# Fitting a nanobody to RNase P component 4

How do you grip a surface crowded with lysine and arginine? These side chains end in positive charges, but their long stems can also lie against nonpolar groups. A binder has to balance charge, shape and hydrogen bonding, and whatever polar group it buries needs a partner to replace the water it loses. That is the problem posed by our target, RNase P component 4.

Here is the target: MPERSRNKPEWQIRIAKERIDILFSEAVKTKDTHLRKRYMRLAKKIGMRYNVRLGEKKRLFCSHCFHYFGAEAKRRLKNGKIVIACPGCKRIARQVYK

And here is the starting nanobody: QVQLVESGGGLVQAGGSLRLSCTASGRTSSIKFMAWFRQAPGKERDRVSAILTLFDDTWYHDSVKGRFTISRDNAKNTVYLQMNSLKPEDTAVYYCAAKRSLYVDDEEDYDYWGQGTQVTVSS

The predicted pose of the binder on its target:
Amino acid sequence: MPERSRNKPEWQIRIAKERIDILFSEAVKTKDTHLRKRYMRLAKKIGMRYNVRLGEKKRLFCSHCFHYFGAEAKRRLKNGKIVIACPGCKRIARQVYK
Amino acid sequence: QVQLVESGGGLVQAGGSLRLSCTASGRTSSIKFMAWFRQAPGKERDRVSAILTLFDDTWYHDSVKGRFTISRDNAKNTVYLQMNSLKPEDTAVYYCAAKRSLYVDDEEDYDYWGQGTQVTVSS
Repeated sequence: MPERSRNKPEWQIRIAKERIDILFSEAVKTKDTHLRKRYMRLAKKIGMRYNVRLGEKKRLFCSHCFHYFGAEAKRRLKNGKIVIACPGCKRIARQVYK
Repeated sequence: QVQLVESGGGLVQAGGSLRLSCTASGRTSSIKFMAWFRQAPGKERDRVSAILTLFDDTWYHDSVKGRFTISRDNAKNTVYLQMNSLKPEDTAVYYCAAKRSLYVDDEEDYDYWGQGTQVTVSS
């Protein structure tokens, strides 16, 4: 059997996608940095559990500490990559330029 | 192949309000970030406000925080800049700009630009 037969039912995947979008929308609404991190961590957990790719949403948080990168984040283009100094953990995030 | 058209500029007394509009046409689904810039005579162009089209997260330059509000209407492919409590220092040509990626730092990174709309604030 192809491994695709182990995928979650379509209705569960659709609900997972909706929940992920809600978490990002709520992160935009709150100013609580700790709560924003919890939302990003939960969104990634849901995506992993239901095999739902985050896609471009991955660009909106730190992969190490889950700090949310809003519109205010300083993003610089360097050598074909987007470079962000994470305000939360101080690590340098590098994202492929598209 | 995105065209941006600004409107809503004009002459206004200090303390007054204006609303600028920027309507995008063409392949608008590729736009990930939109911004308003302004350029006063003899000065460099500065970014005033920006909006991520994904979840409408917003950014404001410190000189306009609390006075200007950026918003978006998805159905109309239009971004607005509501400018309240205008000051003579806000006098400038205002430009709408858009880019196809989520990165933003310098104005040279924007893919598409409007022609600009004049805002004049008299004392």

Residues are numbered sequentially along each chain, with no antibody numbering scheme. Nothing here is measured: every structure and outcome is a computed prediction. Each candidate carries mutations made on the incumbent, our best design so far, and replaces it only by doing better. We begin with a nanobody that the model cannot place on the target with confidence.

## 1. L102F and Y103N

In this binder, L102F and Y103N, both in CDR3, are predicted to boost binding. A credible complex appears, with F102 lying against the target's R59 and R75, and N103 just grazing the target's R75, L77 and I82. An aromatic ring suits the stems and flat ends of arginines, but the mutations arrive together, so they share the credit. This is our new incumbent.

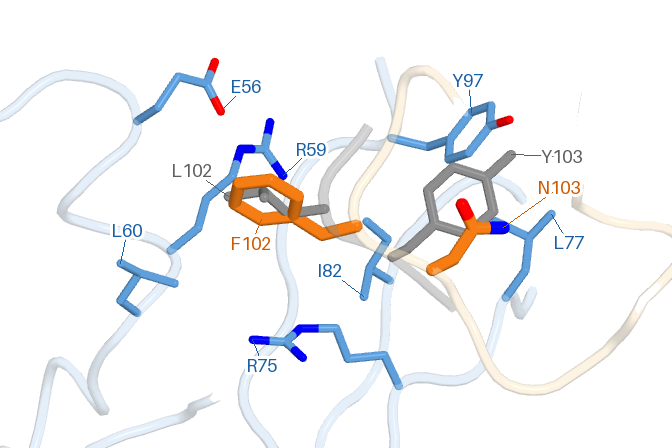
L102F and Y103N near the target's R59, R75, L77 and I82, with old side chains in gray, new ones in orange and target residues in blue. These views use one predicted model apiece and draw its polar contacts as dashes; some don't hold up in repeat predictions, and the text doesn't count them.

## 2. N103K

Next is N103K, which in the model seems to hurt binding badly. The asparagine has only a light hold on the target's R75, L77 and I82, yet with lysine the whole complex becomes uncertain. Those slight contacts do not explain so large a loss. We keep N103.

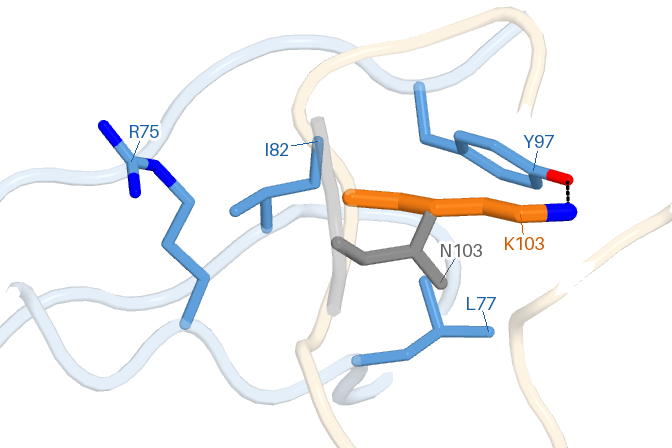
N103K beside the target's R75, L77, I82 and Y97.

## 3. L52R

Judged against the incumbent, L52R in CDR2 confers improved predicted binding. The leucine only brushes the target's L60. Arginine rests against it and also hydrogen bonds to the target's Y68 and the backbone of F69. Elsewhere, the binder's W59 loses contact with the target's A71, and the binder's D57 is no longer close to the like-charged target E72.

The likely lesson is that arginine does two jobs here, packing with its stem and donating hydrogen bonds with its tip. We carry R52 forward.

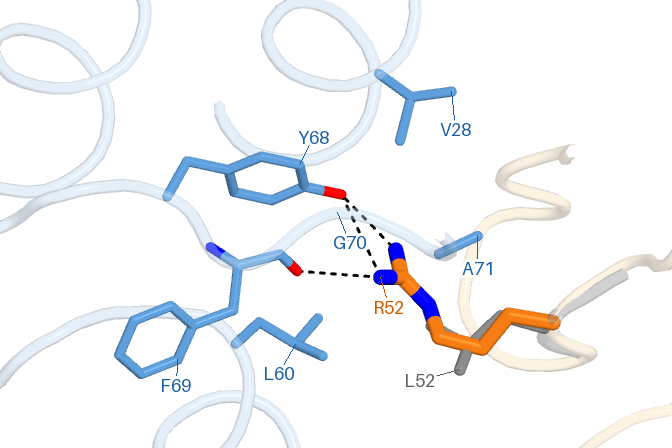
L52R among the target's L60, Y68, F69 and G70.

## 4. L54P and D105L

In this binder, L54P in CDR2 with D105L in CDR3 sharply reduces predicted binding. In the incumbent, L54 sits against the target's E56 and L60, and D105 against the target's K74. The candidate has no dependable placement. Proline may distort its loop, or leucine may suit a basic neighborhood poorly; we cannot tell which. Neither is kept.

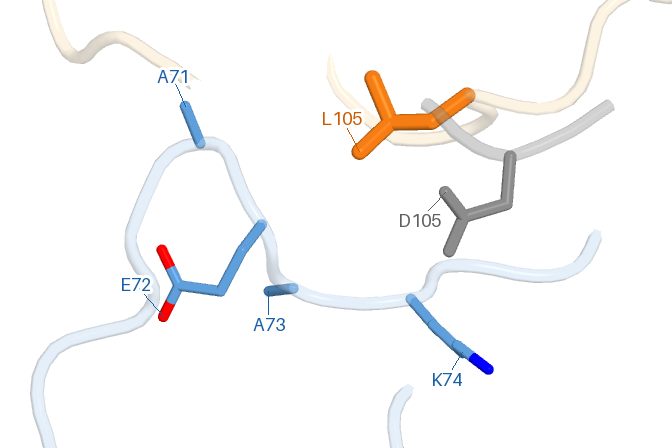
D105L near the target's A73 and K74, with the candidate overlaid on the earlier pose.

## 5. F55D

Now F55D, in CDR2, which computationally seems to hurt binding. The phenylalanine spans the target's D21, F24, K57 and L60. Aspartate keeps only L60 from that set, adds V28 and hydrogen bonds to the target's Y68, while the binder's D57 loses its own bond to Y68. The binder's R52 gains packing and a backbone hydrogen bond at the target's G70, but comes close to the positive target R75.

In this setting, the new contacts apparently fail to repay the loss of the ring. F55 stays.

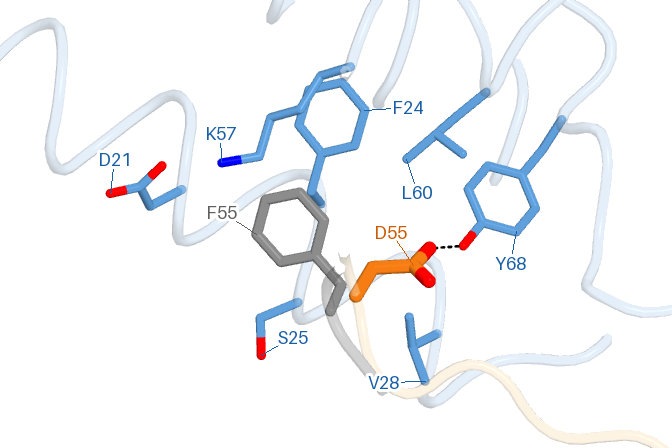
F55D with the target's D21, F24, V28, K57, L60 and Y68.

## 6. N103K

Against an incumbent that now carries R52, N103K confers greatly diminished predicted binding. N103 skims the target's R75 and L77, and replacing it again leaves the model unsure where the nanobody sits. The change in CDR2 has not made lysine acceptable here, and we discard the candidate.

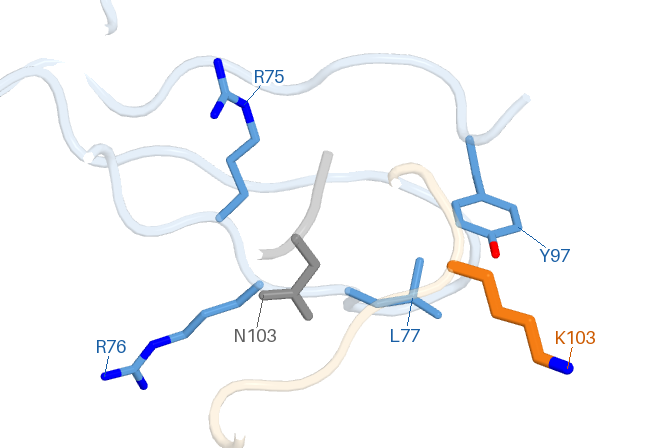
N103K near the target's R75, R76 and L77, with the candidate superimposed on the earlier pose.

## 7. D105E

In this binder, the CDR3 mutation D105E is expected to boost binding. Aspartate leans on the target's K74, whereas glutamate makes only glancing contact with the target's R75. The charge is unchanged and the reach is one methylene longer, which may fit this basic loop better, although the contacts alone do not account for the gain. E105 joins the incumbent.

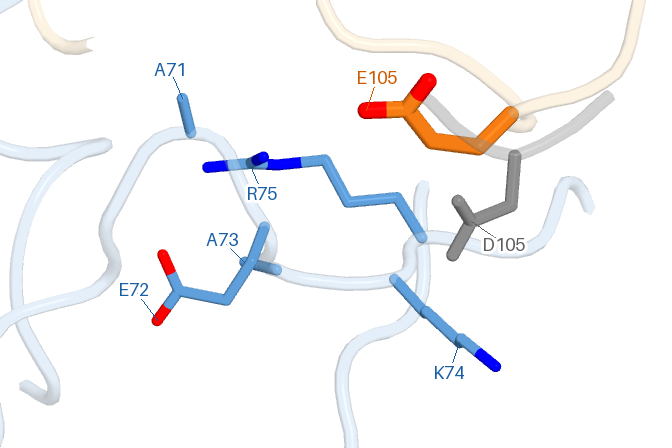
D105E beside the target's K74 and R75.

## 8. F33Y, L54Q and F102M

Here we have F33Y, L54Q and F102M, one in each CDR, and their modelled effect seems severely harmful. Beforehand, F33 touches the target's A71, L54 meets E56 and L60, and F102 meets R59 and R75. Afterward, there is no reliable complex. Two nonpolar contacts become more polar and a ring becomes a flexible chain, and any of these could be responsible. The incumbent stands.

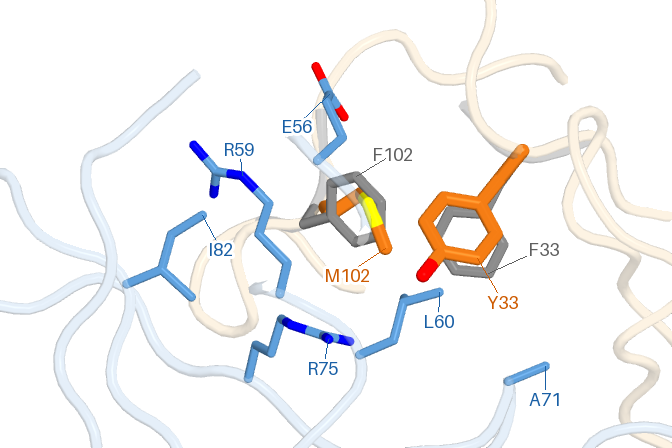
F33Y and F102M near the target's R59, A71 and R75, with the candidate laid over the earlier pose.

## 9. F33G, D56L and F102L

Judged against the incumbent, F33G, D56L and F102L confer far weaker predicted binding. They remove the ring next to the target's A71, replace a CDR2 aspartate that grazes the target's V28, and take away the ring against the target's R59 and R75. The placement becomes doubtful, and we drop all three. Positions 33 and 102 have changed together in both this candidate and the previous one, so we cannot separate their roles.

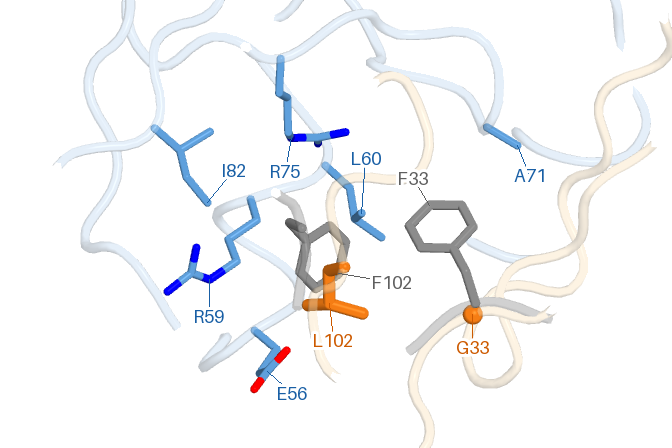
F33G and F102L near the target's R59, A71 and R75, with the candidate overlaid on the earlier pose.

## 10. N103Y

In this binder, N103Y, a return to the starting residue, greatly reduces predicted binding. The incumbent's N103 now rests on the target's Y97. Tyrosine instead contacts the target's R59, R75, I82 and Q95, hydrogen bonding to Q95 and the backbone of R59, and the binder's F102 gains contact with the target's E56.

Notice that the interface looks richer and still fares much worse. The contacts do not explain it, though accommodating the ring may carry a hidden cost. We retain asparagine.

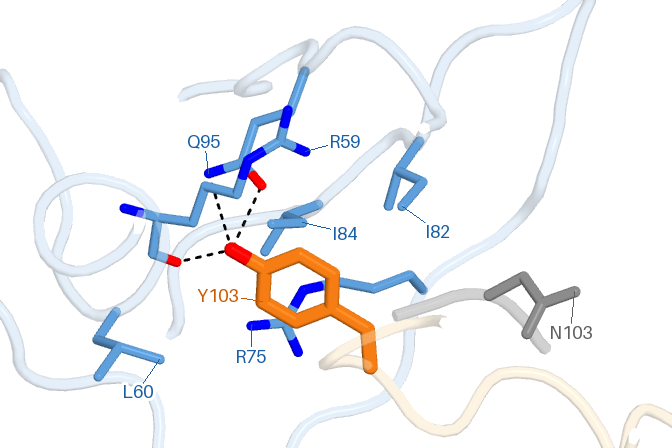
N103Y among the target's R59, R75, I82 and Q95, with the old binder superimposed on the new pose.

## 11. W59F and S101G

The model's verdict on W59F in CDR2 with S101G in CDR3: the pair seems to hurt binding a great deal. The binder's W59 lies against the target's E72, and S101 lightly meets the target's K98. With both changed, the docking is uncertain. A smaller ring may cover too little, or glycine may loosen CDR3. Both mutations are set aside.

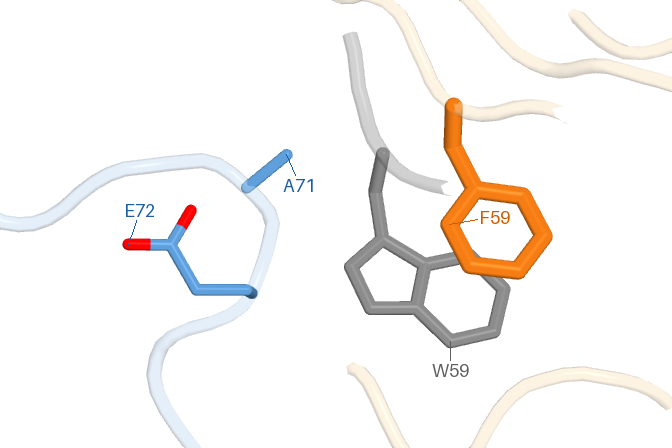
W59F next to the target's A71 and E72.

## 12. N103K

Compared with the incumbent, which now includes E105, N103K confers a steep drop in predicted binding. We give up the asparagine resting on the target's Y97 and get no trustworthy complex in return. Lysine as a lone change has failed in each background so far, and N103 remains.

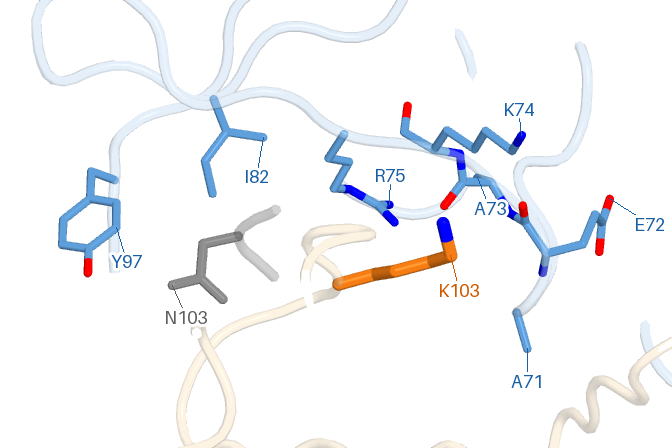
N103K near the target's R75, I82 and Y97, with the candidate laid over the earlier pose.

## 13. F55D

In this binder, F55D reduces computed binding, this time by a wide margin. Again the ring's contacts with the target's D21, F24 and K57 give way to contact with V28 and a hydrogen bond to Y68, while L60 is retained. The binder's D57 loses its bond to Y68, and the binder's R52 gains contact with the target's G70 and A71, including a bond to the G70 backbone. Much the same trade costs more than before, which suggests that the rest of the binder matters. We keep F55.

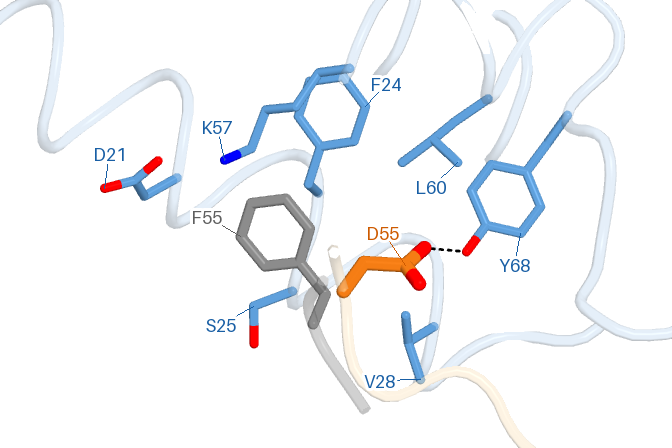
F55D amid the target's F24, V28, K57, L60 and Y68.

## 14. D57V

As for D57V in CDR2, the prediction is that it hurts binding severely. The binder's D57 nestles against the target's V28, G70 and A71, and hydrogen bonds to Y68 and the backbone of A71. Valine's side chain can make neither bond, and the model no longer settles on a complex. Because this is a single mutation, we can reasonably infer that the aspartate is a polar anchor. It stays.

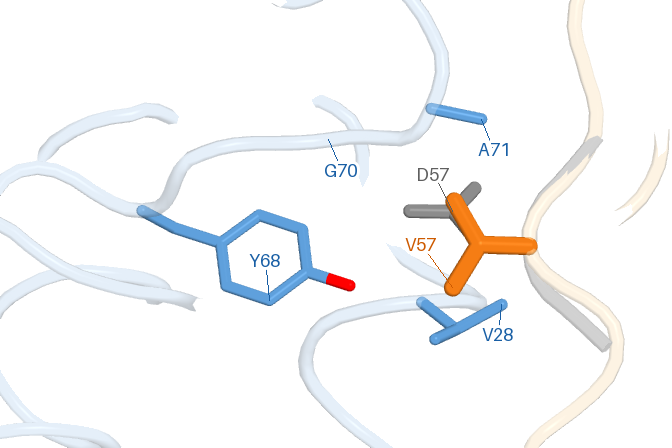
D57V beside the target's V28, Y68, G70 and A71, with the candidate overlaid on the earlier pose.

## 15. T58I, W59K and R100Q

Judged against the incumbent, T58I, W59K and R100Q confer much poorer predicted binding. In CDR2, T58 grazes the target's A71 and W59 covers the target's E72; in CDR3, R100 grazes the target's K98. You might expect a lysine to welcome E72, but no convincing complex emerges. Losing tryptophan is a suspect, as in candidate 11, though it never changes alone. None of these is kept.

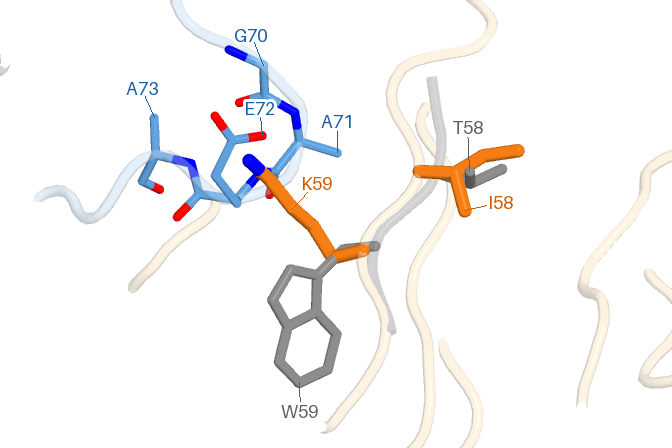
T58I and W59K near the target's A71 and E72, with the candidate superimposed on the earlier pose.

## 16. F55D, K99S and N103K

In this binder, F55D, K99S and N103K together are predicted to boost binding. D55 makes its familiar trade, leaving the target's D21, F24 and K57 for V28 and a hydrogen bond to Y68, and keeping L60. K103 now lies along the target's R75, R76, L77 and I82, where asparagine had touched Y97. Position 99, in CDR3, has no steady target contact before or after.

Elsewhere, the binder's K32 still touches the target's E56 but loses their salt bridge, and the binder's D57 loses its bond to Y68. The binder's R52 meets the target's G70 and comes near the like-charged R75.

F55D and N103K each fare far worse alone on this very incumbent. Perhaps S99 lets CDR3 settle differently, or perhaps the other two compensate for each other. K99S is never tried alone, so the credit belongs to the combination, which becomes the incumbent.

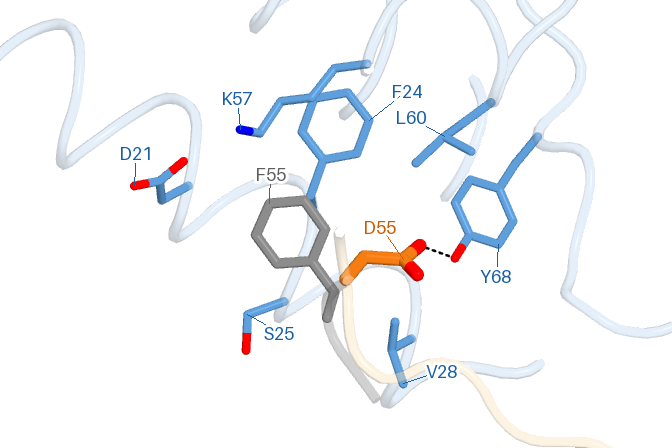
F55D with the target's F24, V28, L60 and Y68.

## 17. K32R

In the model, K32R in CDR1 seems not to matter for binding. Lysine touches the target's E56; arginine does too, and adds a salt bridge. That bridge brings no clear benefit, perhaps because water competes well for both charges. We keep K32.

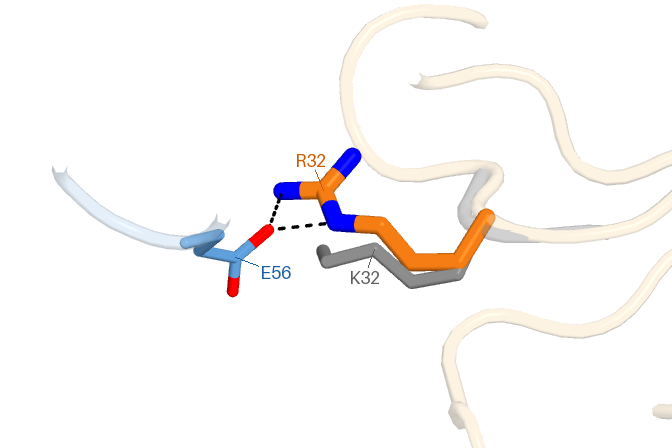
K32R next to the target's E56.

## What this target wants

The best design is candidate 16, with a confidently modelled interface and far better predicted binding than the start. Relative to that start, it carries L52R, F55D, K99S, L102F, Y103K and D105E.

Its sequence is: QVQLVESGGGLVQAGGSLRLSCTASGRTSSIKFMAWFRQAPGKERDRVSAIRTLDDDTWYHDSVKGRFTISRDNAKNTVYLQMNSLKPEDTAVYYCAASRSFKVEDEEDYDYWGQGTQVTVSS

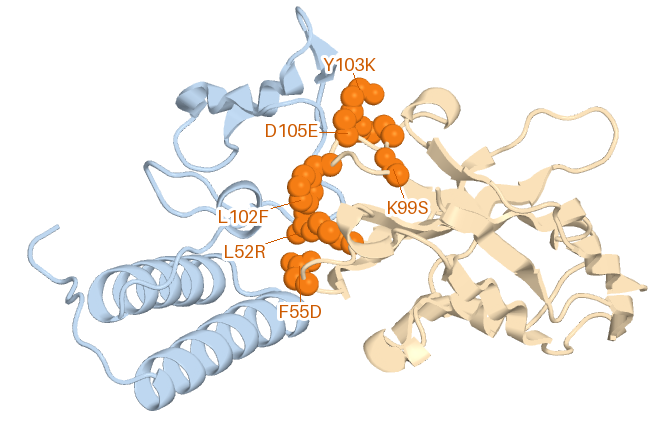
The final complex, with the target in pale blue, the binder in pale orange and side chains that differ from the start as orange spheres.

In CDR2, the predictions favor polar side chains with well-placed partners. The clearest cases are arginine at 52, packing against the target's L60 and bonding to Y68 and the F69 backbone, and aspartate at 57, bonding to the target's A71 backbone. Around these, the binder's L54 covers the target's E56, K57 and L60, its W59 covers E72, and CDR1's F33 touches A71. Keeping these bulky residues looks prudent, although none is tested alone.

In CDR3, the favored design sets an aromatic F102 against the target's E56, R59, L60 and R75. Glutamate is preferred to aspartate at 105, where it ends up bonding to the target's R75 backbone, while the binder's S101 bonds to the target's Y97 backbone. The binder's D55 and K103 are favored only as a set with S99; without that set, phenylalanine and asparagine do better.

The predictions argue against valine at 57, tyrosine at 103, and introducing D55 or K103 on its own. They also give no reason to chase extra contacts or salt bridges for their own sake: on this surface, a side chain's modelled value depends on the rest of the binder.